A minibinder against bacterial L-2,4-diaminobutyric acid acetyltransferase

The starting design is a 90-residue minibinder: MRRRLRRALRRFLREARDSFEGGRGEAILEYLMYMVEAVEEDDEDAYFVNAGGPRSPKSRRLARAMRRLFRAMKRYSREEVEEAIEEEVR

Its target is bacterial L-2,4-diaminobutyric acid acetyltransferase: MRAPVNSDAASIHRLIAECPPLDLNSLYAYLLLTEHHSHTCIAAGSGEFLDGFISAYFVPERPDVLFVWQVAVHPRARGRALARRMLDALLRRPATAGARYLETTVGQDNQASRKTFNSIAHSLSAPLIELPLFEPTLFGEQNHESEPLLRIGPFRAT

Computed backbone of the complex, before any changes:
Amino acid sequence: MRAPVNSDAASIHRLIAECPPLDLNSLYAYLLLTEHHSHTCIAAGSGEFLDGFISAYFVPERPDVLFVWQVAVHPRARGRALARRMLDALLRRPATAGARYLETTVGQDNQASRKTFNSIAHSLSAPLIELPLFEPTLFGEQNHESEPLLRIGPFRAT
Amino acid sequence: MRRRLRRALRRFLREARDSFEGGRGEAILEYLMYMVEAVEEDDEDAYFVNAGGPRSPKSRRLARAMRRLFRAMKRYSREEVEEAIEEEVR
Repeated sequence: MRAPVNSDAASIHRLIAECPPLDLNSLYAYLLLTEHHSHTCIAAGSGEFLDGFISAYFVPERPDVLFVWQVAVHPRARGRALARRMLDALLRRPATAGARYLETTVGQDNQASRKTFNSIAHSLSAPLIELPLFEPTLFGEQNHESEPLLRIGPFRAT
Repeated sequence: MRRRLRRALRRFLREARDSFEGGRGEAILEYLMYMVEAVEEDDEDAYFVNAGGPRSPKSRRLARAMRRLFRAMKRYSREEVEEAIEEEVR
């Protein structure tokens, strides 16, 4: 597992395209992630065929909060706890040592991701709470369900 | 009778249409065969935890269709599932 570089952006874009039901962002969005947030992202696999990817960043106005955006595992690599292994590797990085909170948004119907975040909270001996964040009206006329925030923390590196 | 399985397959294919547009029919079949393998492992949570993150309404509908199809596949033999896939995809 490694920090992605700009030359990985096309492979990341391809990986996400092969991971429905994840939303595919523009290639440009993945270039920005690898340019600005490389050391808080994870790439798993070799060459042009990635098995996994995490996009994450520190929240600008809350620099002890690490926010996880997308967690992608290619179907060929599923069933091997790769998502959890990538999250664990991310939390072990020097670049993330300042994190005291881990945050993400997970819809109510995504129980598998909620289960993974519960497991991380237990391993960190940290509370997990759910808070409102993106209410449906913020999505305009898309008839979108809410996207609640999951927050693990505080936790400490000892 | 495989009515539940065929219904779940048709819903999945409808929701996945835009993801596989432009000659990605082989990608759909490959995807379904990975799902068949995951059903043999009998580990729904391990399969779906790796597709986390925020989703648009379209992607949420697709996620629900995928989970329903996964669960429907569990009710039939692998041979029955593969036959249904062959009938509905081709």

Binder helices 2 and 3 gather around target P20 and P21, covering this proline pair with Y31, L62, A63 and M66. Binder Y34 rests on target P75 and R76, while binder S56 and S59 hydrogen-bond to target D23. The loop between the helices reaches target R78, A112, K115 and H144. All structures and binding outcomes here are computational estimates, and none has been measured.

Each trial modifies the reference, the best design so far. Residues belong to the binder unless labelled as the target's.

1. The Y34H/S59V/L62S variant will presumably bind far more weakly than the starting reference. No reliable pose emerges, so only the old contacts offer clues. Valine lacks the hydroxyl of S59, which bonds to target P21 and D23, and serine offers less nonpolar surface than L62 for the target prolines. Histidine also shrinks the ring facing target P75.

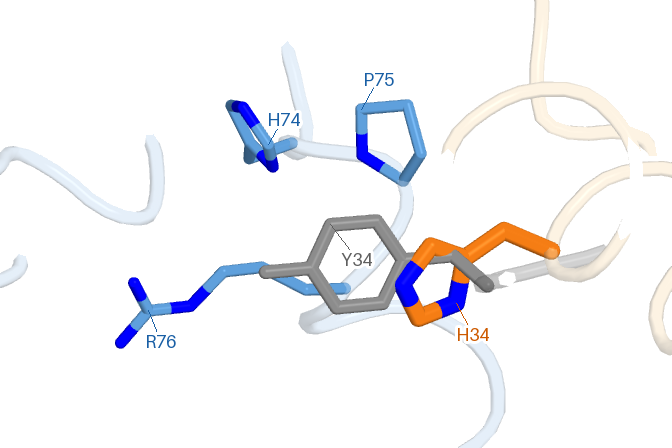
Y34H near target H74, P75 and R76, with the old side chain gray, the new one orange and target residues blue. Here and below, any dashes link polar atoms that lie close in one sampled model; the discussion ignores those that don't recur across predictions.

2. Against the target, F48Y/R55A/R64G makes for an essentially unchanged binder in the prediction, and the reference stays. A55 keeps the hydrogen bond to target H144, which needs only its backbone. Y48 settles against target A112 as V49 leaves it, and position 64 has no lasting contact before or after.

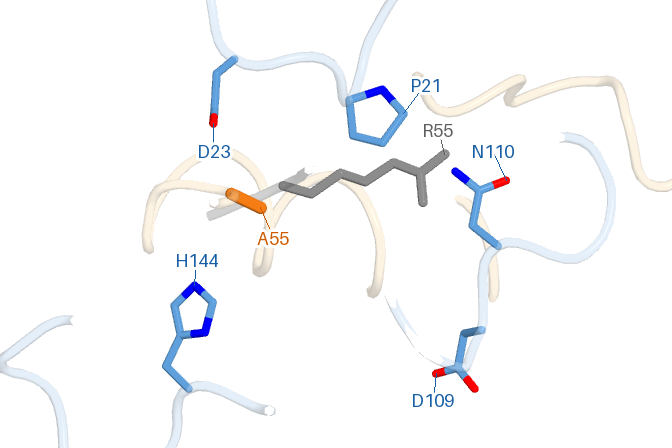
R55A near target D23, N110 and H144.

3. Y47E/R55E/R60K makes predicted binding little different and is not kept. K60 trades contacts with target N143 and H144 for salt bridges to target E145 and E147. E55 gains hydrogen bonds but brings negative charge near target D23, and E47 gives up packing against target R78. Gains and losses may cancel.

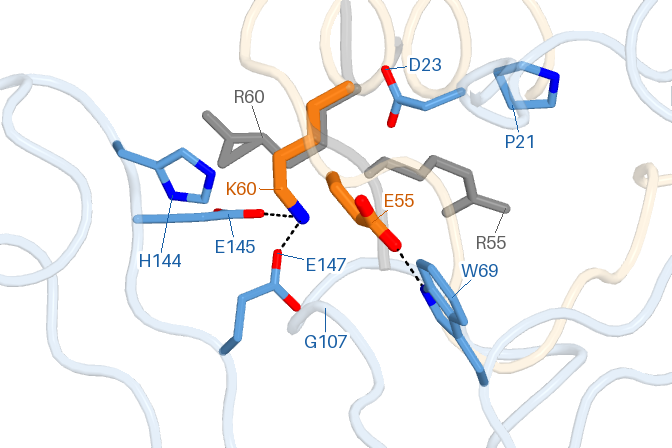
R55E and R60K near target D23, W69, E145 and E147.

4. For Y31K/A51Q/P57Y, the model expects binding to fall sharply. The variant cannot be placed with confidence. Lysine replaces the ring lying on target P20 and P75, glutamine brings a polar group near target V71, and tyrosine replaces the proline against target Q142. Any of these could be responsible.

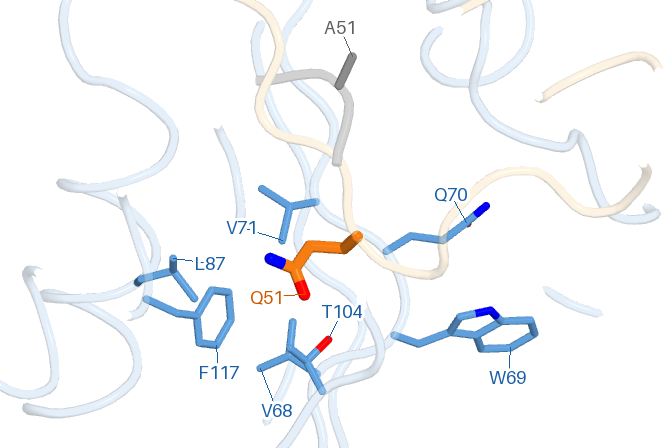
A51Q, laid onto the earlier pose, near target V71, T104 and F117.

5. Looking at Y34S/N50Y/P54R, the computed binding verdict is roughly neutral, so the reference stays. Y50 reaches target P21, L22 and N110, and R54 pairs with target D109, where the old residues only graze the surface. S34 loses target R76, perhaps offsetting those gains, though a shifted pose complicates the comparison.

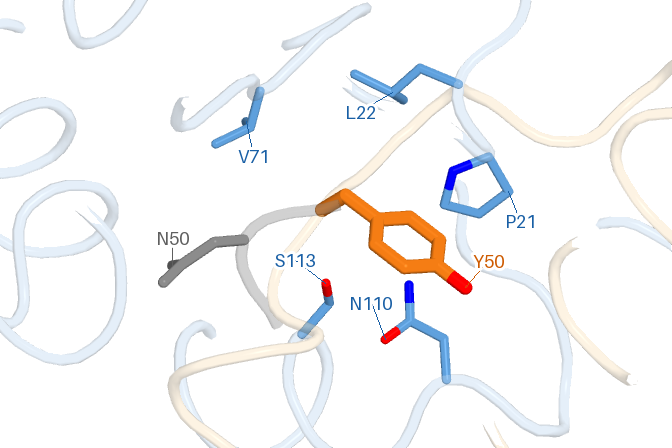
N50Y near target P21, L22 and N110, with the old binder laid onto the new pose.

6. The Y47P/V49I/N50I variant is predicted to bind more strongly and becomes the reference. Unlike the loosely engaged N50, I50 lies against target P21 and L22, and its backbone bonds to target N110 and S113. I49 still meets target A112, while P47 mostly withdraws from target R78. Nonpolar packing at position 50 plausibly helps, but this trial does not isolate it.

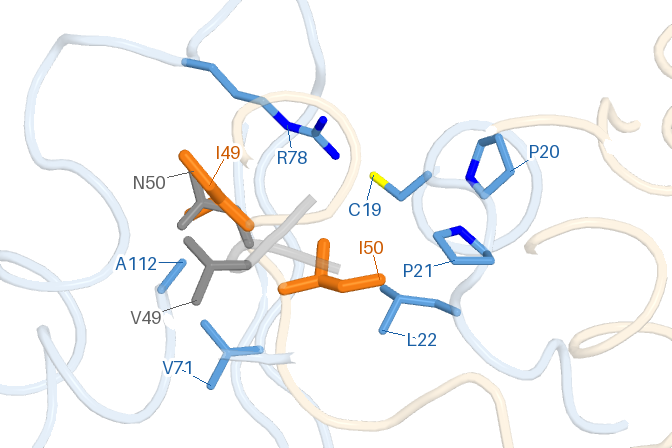
N50I and V49I near target P21, L22 and A112, with the old binder laid onto the new pose.

7. Against the target, S19F/Y31F/A51I makes for a better predicted binder, and all three substitutions carry forward. I51 retains alanine's backbone bond and packing with target V71 and extends to target T104 and F117. F19 finds target L24, whereas serine hardly engages, and F31 stays on target P20 and P75. Added hydrophobic burial may explain the joint gain.

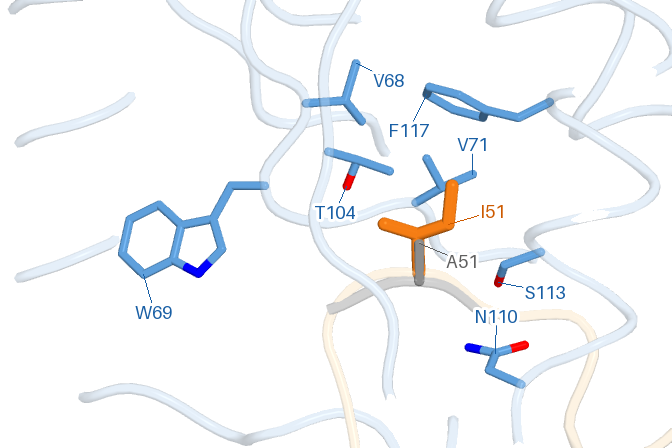
A51I near target V71, T104 and F117.

8. F19W/F20I/F31T makes modelled binding weaker. W19 moves from target L24 to target P20. I20 loses the backbone bond to target A17 and the packing against target E18 and P20, while T31 only brushes target P20 and P75. The smaller, branched side chains probably cover the prolines less well than flat rings do.

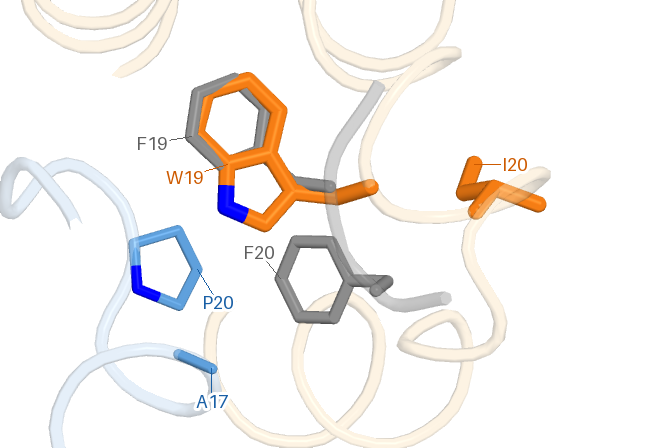
F19W and F20I near target A17 and P20, with the old binder laid onto the new pose.

9. For I50M/I51A/P54Q, the model expects binding to fall steeply. A51 no longer reaches target T104 or F117 and loses the backbone bond to target V71. M50 and Q54 both let go of target P21, and the pose shifts. Together these changes appear to loosen the loop's hydrophobic anchoring.

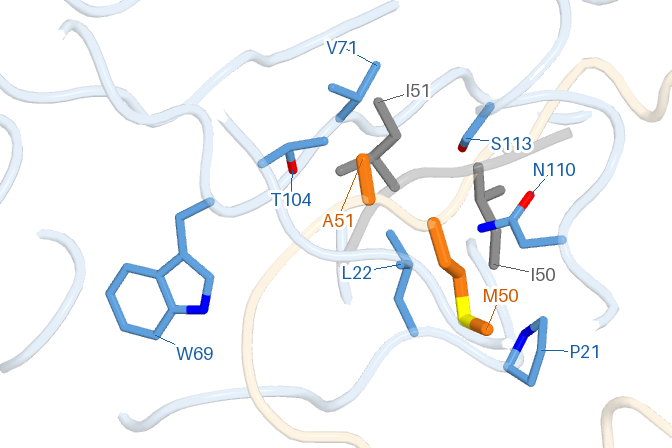
I51A and I50M near target L22, V71 and T104.

10. Looking at E21A/F31N/L62F, the predicted verdict is strongly unfavorable. Alanine removes the salt bridge from E21 to target R14, and the small, polar N31 keeps target P20 but loses target P75. F62 meets target P20 as leucine does, apparently offering little in return.

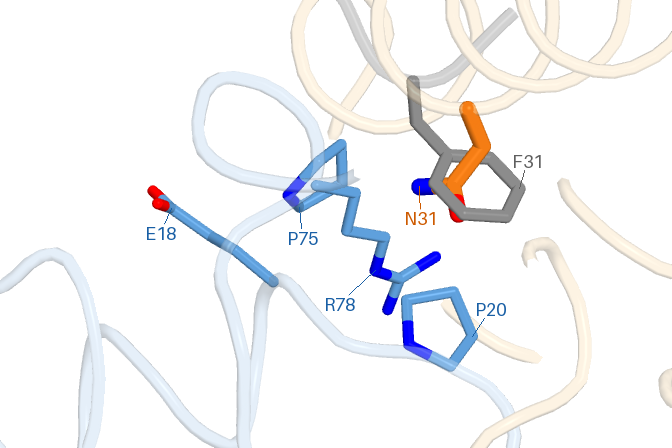
F31N near target E18, P20, P75 and R78.

11. The F20K/A38G/P57E variant is expected to bind much more weakly than the reference. K20 abandons target A17, E18 and P20, E57 leaves target Q142, and the binder repositions. Position 38 has no stable target contact either way, although glycine could destabilize helix 2.

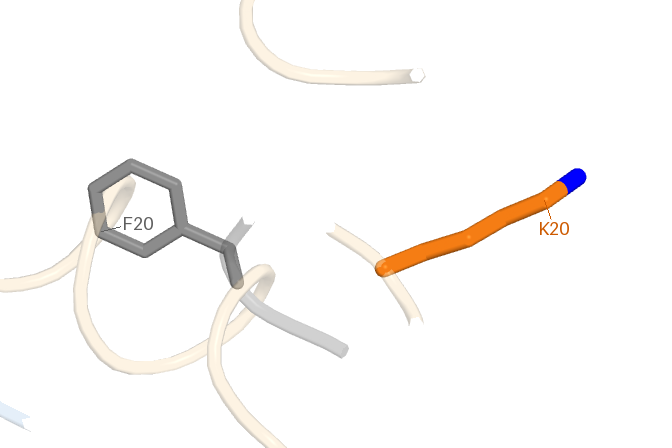
F20K, with the old binder laid onto the new pose and no target residue close enough to draw.

12. Against the target, F20L/P47Y/R55P makes for a far worse binder in the model. In this reference, R55 bonds to target D23, T105 and H144 and forms a salt bridge with target E147. Proline, lacking both charge and a backbone NH, merely rests against target H144 and E147. L20 retains only target P20, and the pose moves. Y47 regains target R78, evidently without making up the loss.

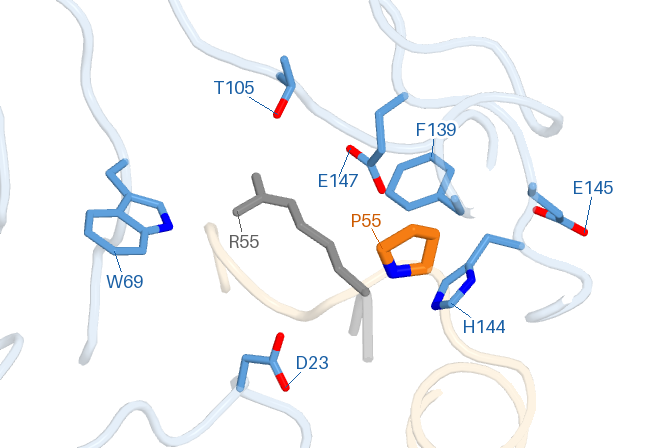
R55P near target D23, T105, H144 and E147.

13. A27K/Y34H/P57R makes computed binding weaker. K27 adds a salt bridge to target E18, but R57 loses proline's contact with target Q142, and H34 exchanges target R78 for target R76. Elsewhere, F19 leaves target L24 and G52 loses its backbone bond to target D23. These losses seem to outweigh the new charge pair.

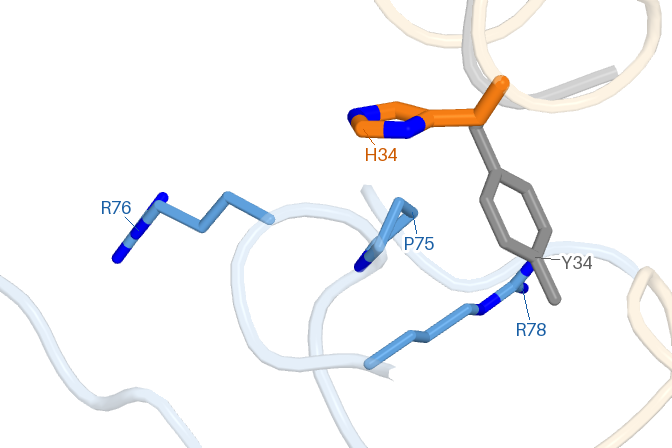
Y34H near target P75, R76 and R78.

14. For F20Y/I50F/R55S, the model expects binding to fall. S55 keeps only the backbone bond to target H144, giving up target D23, T105 and E147. F50 still lies on target P21 and L22, and Y20 stays on target P20 but leaves target E18. Losing arginine's polar network is a plausible cause, though the other substitutions may contribute.

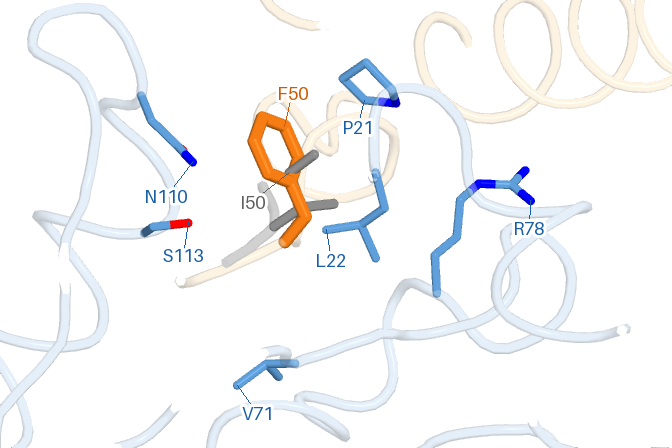
I50F near target P21, L22, N110 and S113.

15. Looking at F31Y/P54R/S59A, the modelled verdict is heavily unfavorable. Alanine loses the hydrogen bonds from S59 to target D23 and the backbone of target L22. Y31 bonds to target R78 but slips off target P20, and R54 gains a salt bridge with target D109. The new polar contacts appear to be poor replacements for those on the target's proline loop.

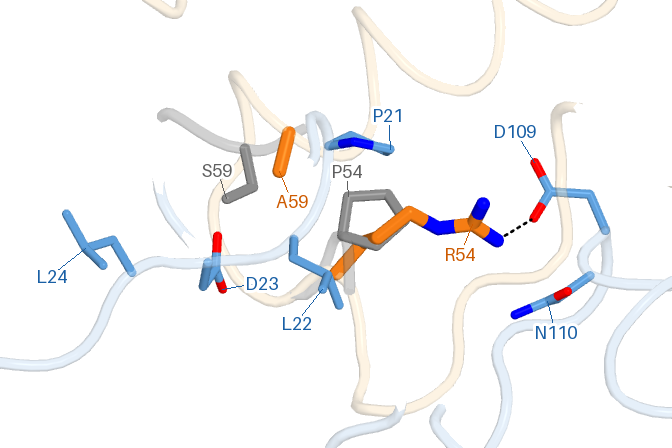
P54R and S59A near target P21, L22, D23 and D109.

16. The M66F variant is predicted to bind far more weakly than the reference. Methionine lies against target P20 and P21, whereas phenylalanine finds no steady contact. The pose shifts, separating Y34 from target R78 and F48 from target P21. This lone substitution suggests that the site accommodates a flexible chain much better than a rigid ring.

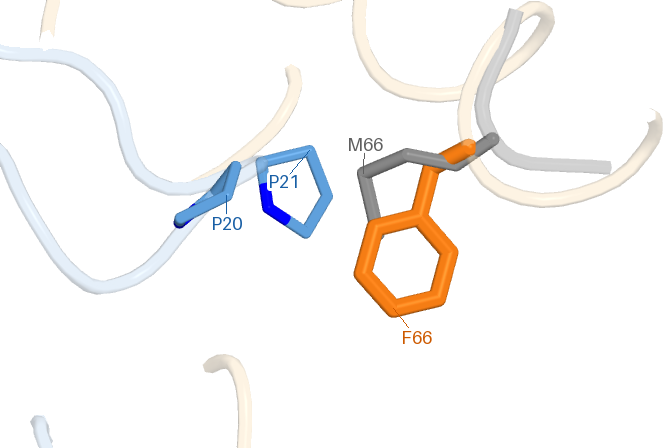
M66F near target P20 and P21.

17. Against the target, I50L makes for a better predicted binder and becomes the reference. Leucine gives up target P21 but adds target C19, A72 and R78, keeping target L22 and the backbone bond to target S113. The two side chains are isomers, so the gain likely comes from shape, with leucine branching farther from the backbone.

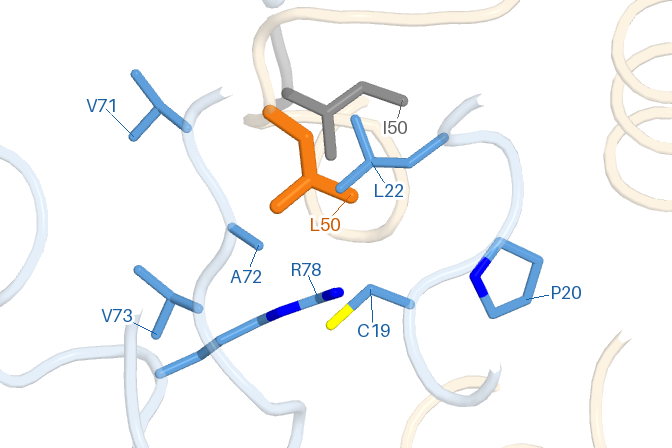
I50L near target C19, L22, A72 and R78.

18. I51L makes essentially no difference to predicted binding, and I51 stays. Leucine preserves the backbone bond to target V71 and the packing against target V71 and F117, trading target T104 for target S113. This site seems to accept either branching pattern.

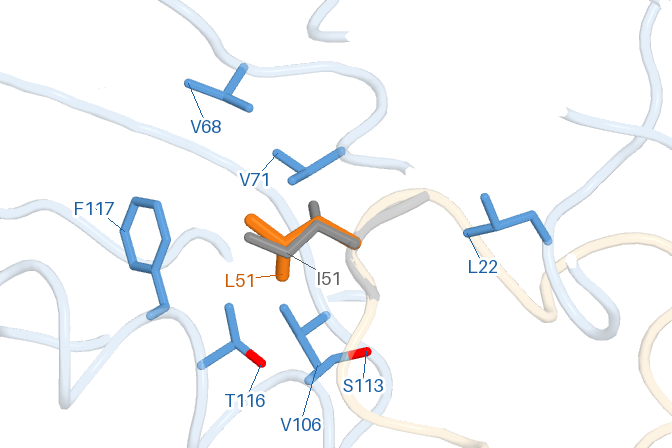
I51L near target V71, S113 and F117.

The best design overall comes from trial 17 and carries S19F/Y31F/Y47P/V49I/N50L/A51I. It is predicted to bind far better than the start, with a confidently modelled interface.

Final sequence: MRRRLRRALRRFLREARDFFEGGRGEAILEFLMYMVEAVEEDDEDAPFILIGGPRSPKSRRLARAMRRLFRAMKRYSREEVEEAIEEEVR

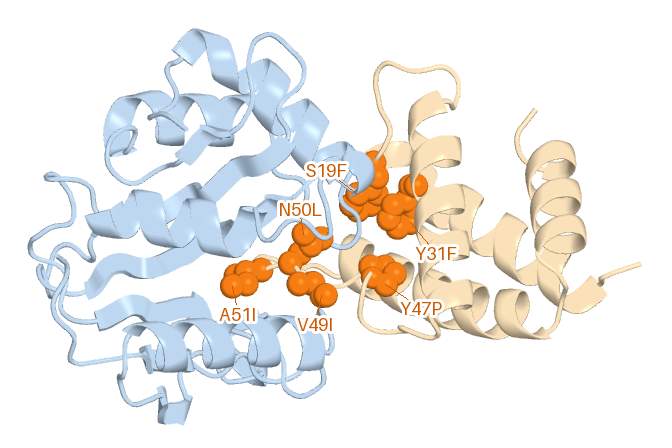
The final complex, with the target pale blue, the binder pale orange and side chains that differ from the start shown as orange spheres.

The predictions favor a binder that anchors its loop with aliphatic side chains. Leucine at position 50, against target C19, L22, A72 and R78, is the only gain isolated by a single substitution. At position 51, either isoleucine or leucine suits target V71 and F117. Around target P20, P21 and P75, the favored cover is largely nonpolar: rings at F20, F31 and Y34, and flexible methionine at position 66. F19 extends this cover to target L24, a contact that many poorer variants lose.

The favored polar contacts are hydrogen bonds from S59 and the loop backbone to target D23, together with R55 reaching target T105 and E147. Position 55 tolerates alanine or glutamate in the starting design, where its listed contact is through the backbone, but variants replacing it fare worse once its side chain is engaged.

The predictions argue directly against phenylalanine at position 66. With less certainty, because the substitutions come in groups, they also discourage small polar or charged residues at 31, alanine at 51, replacing F20 or P57, and removing the hydroxyl at 59. New salt bridges bring no predicted gain in variants that also give up existing packing or hydrogen bonds.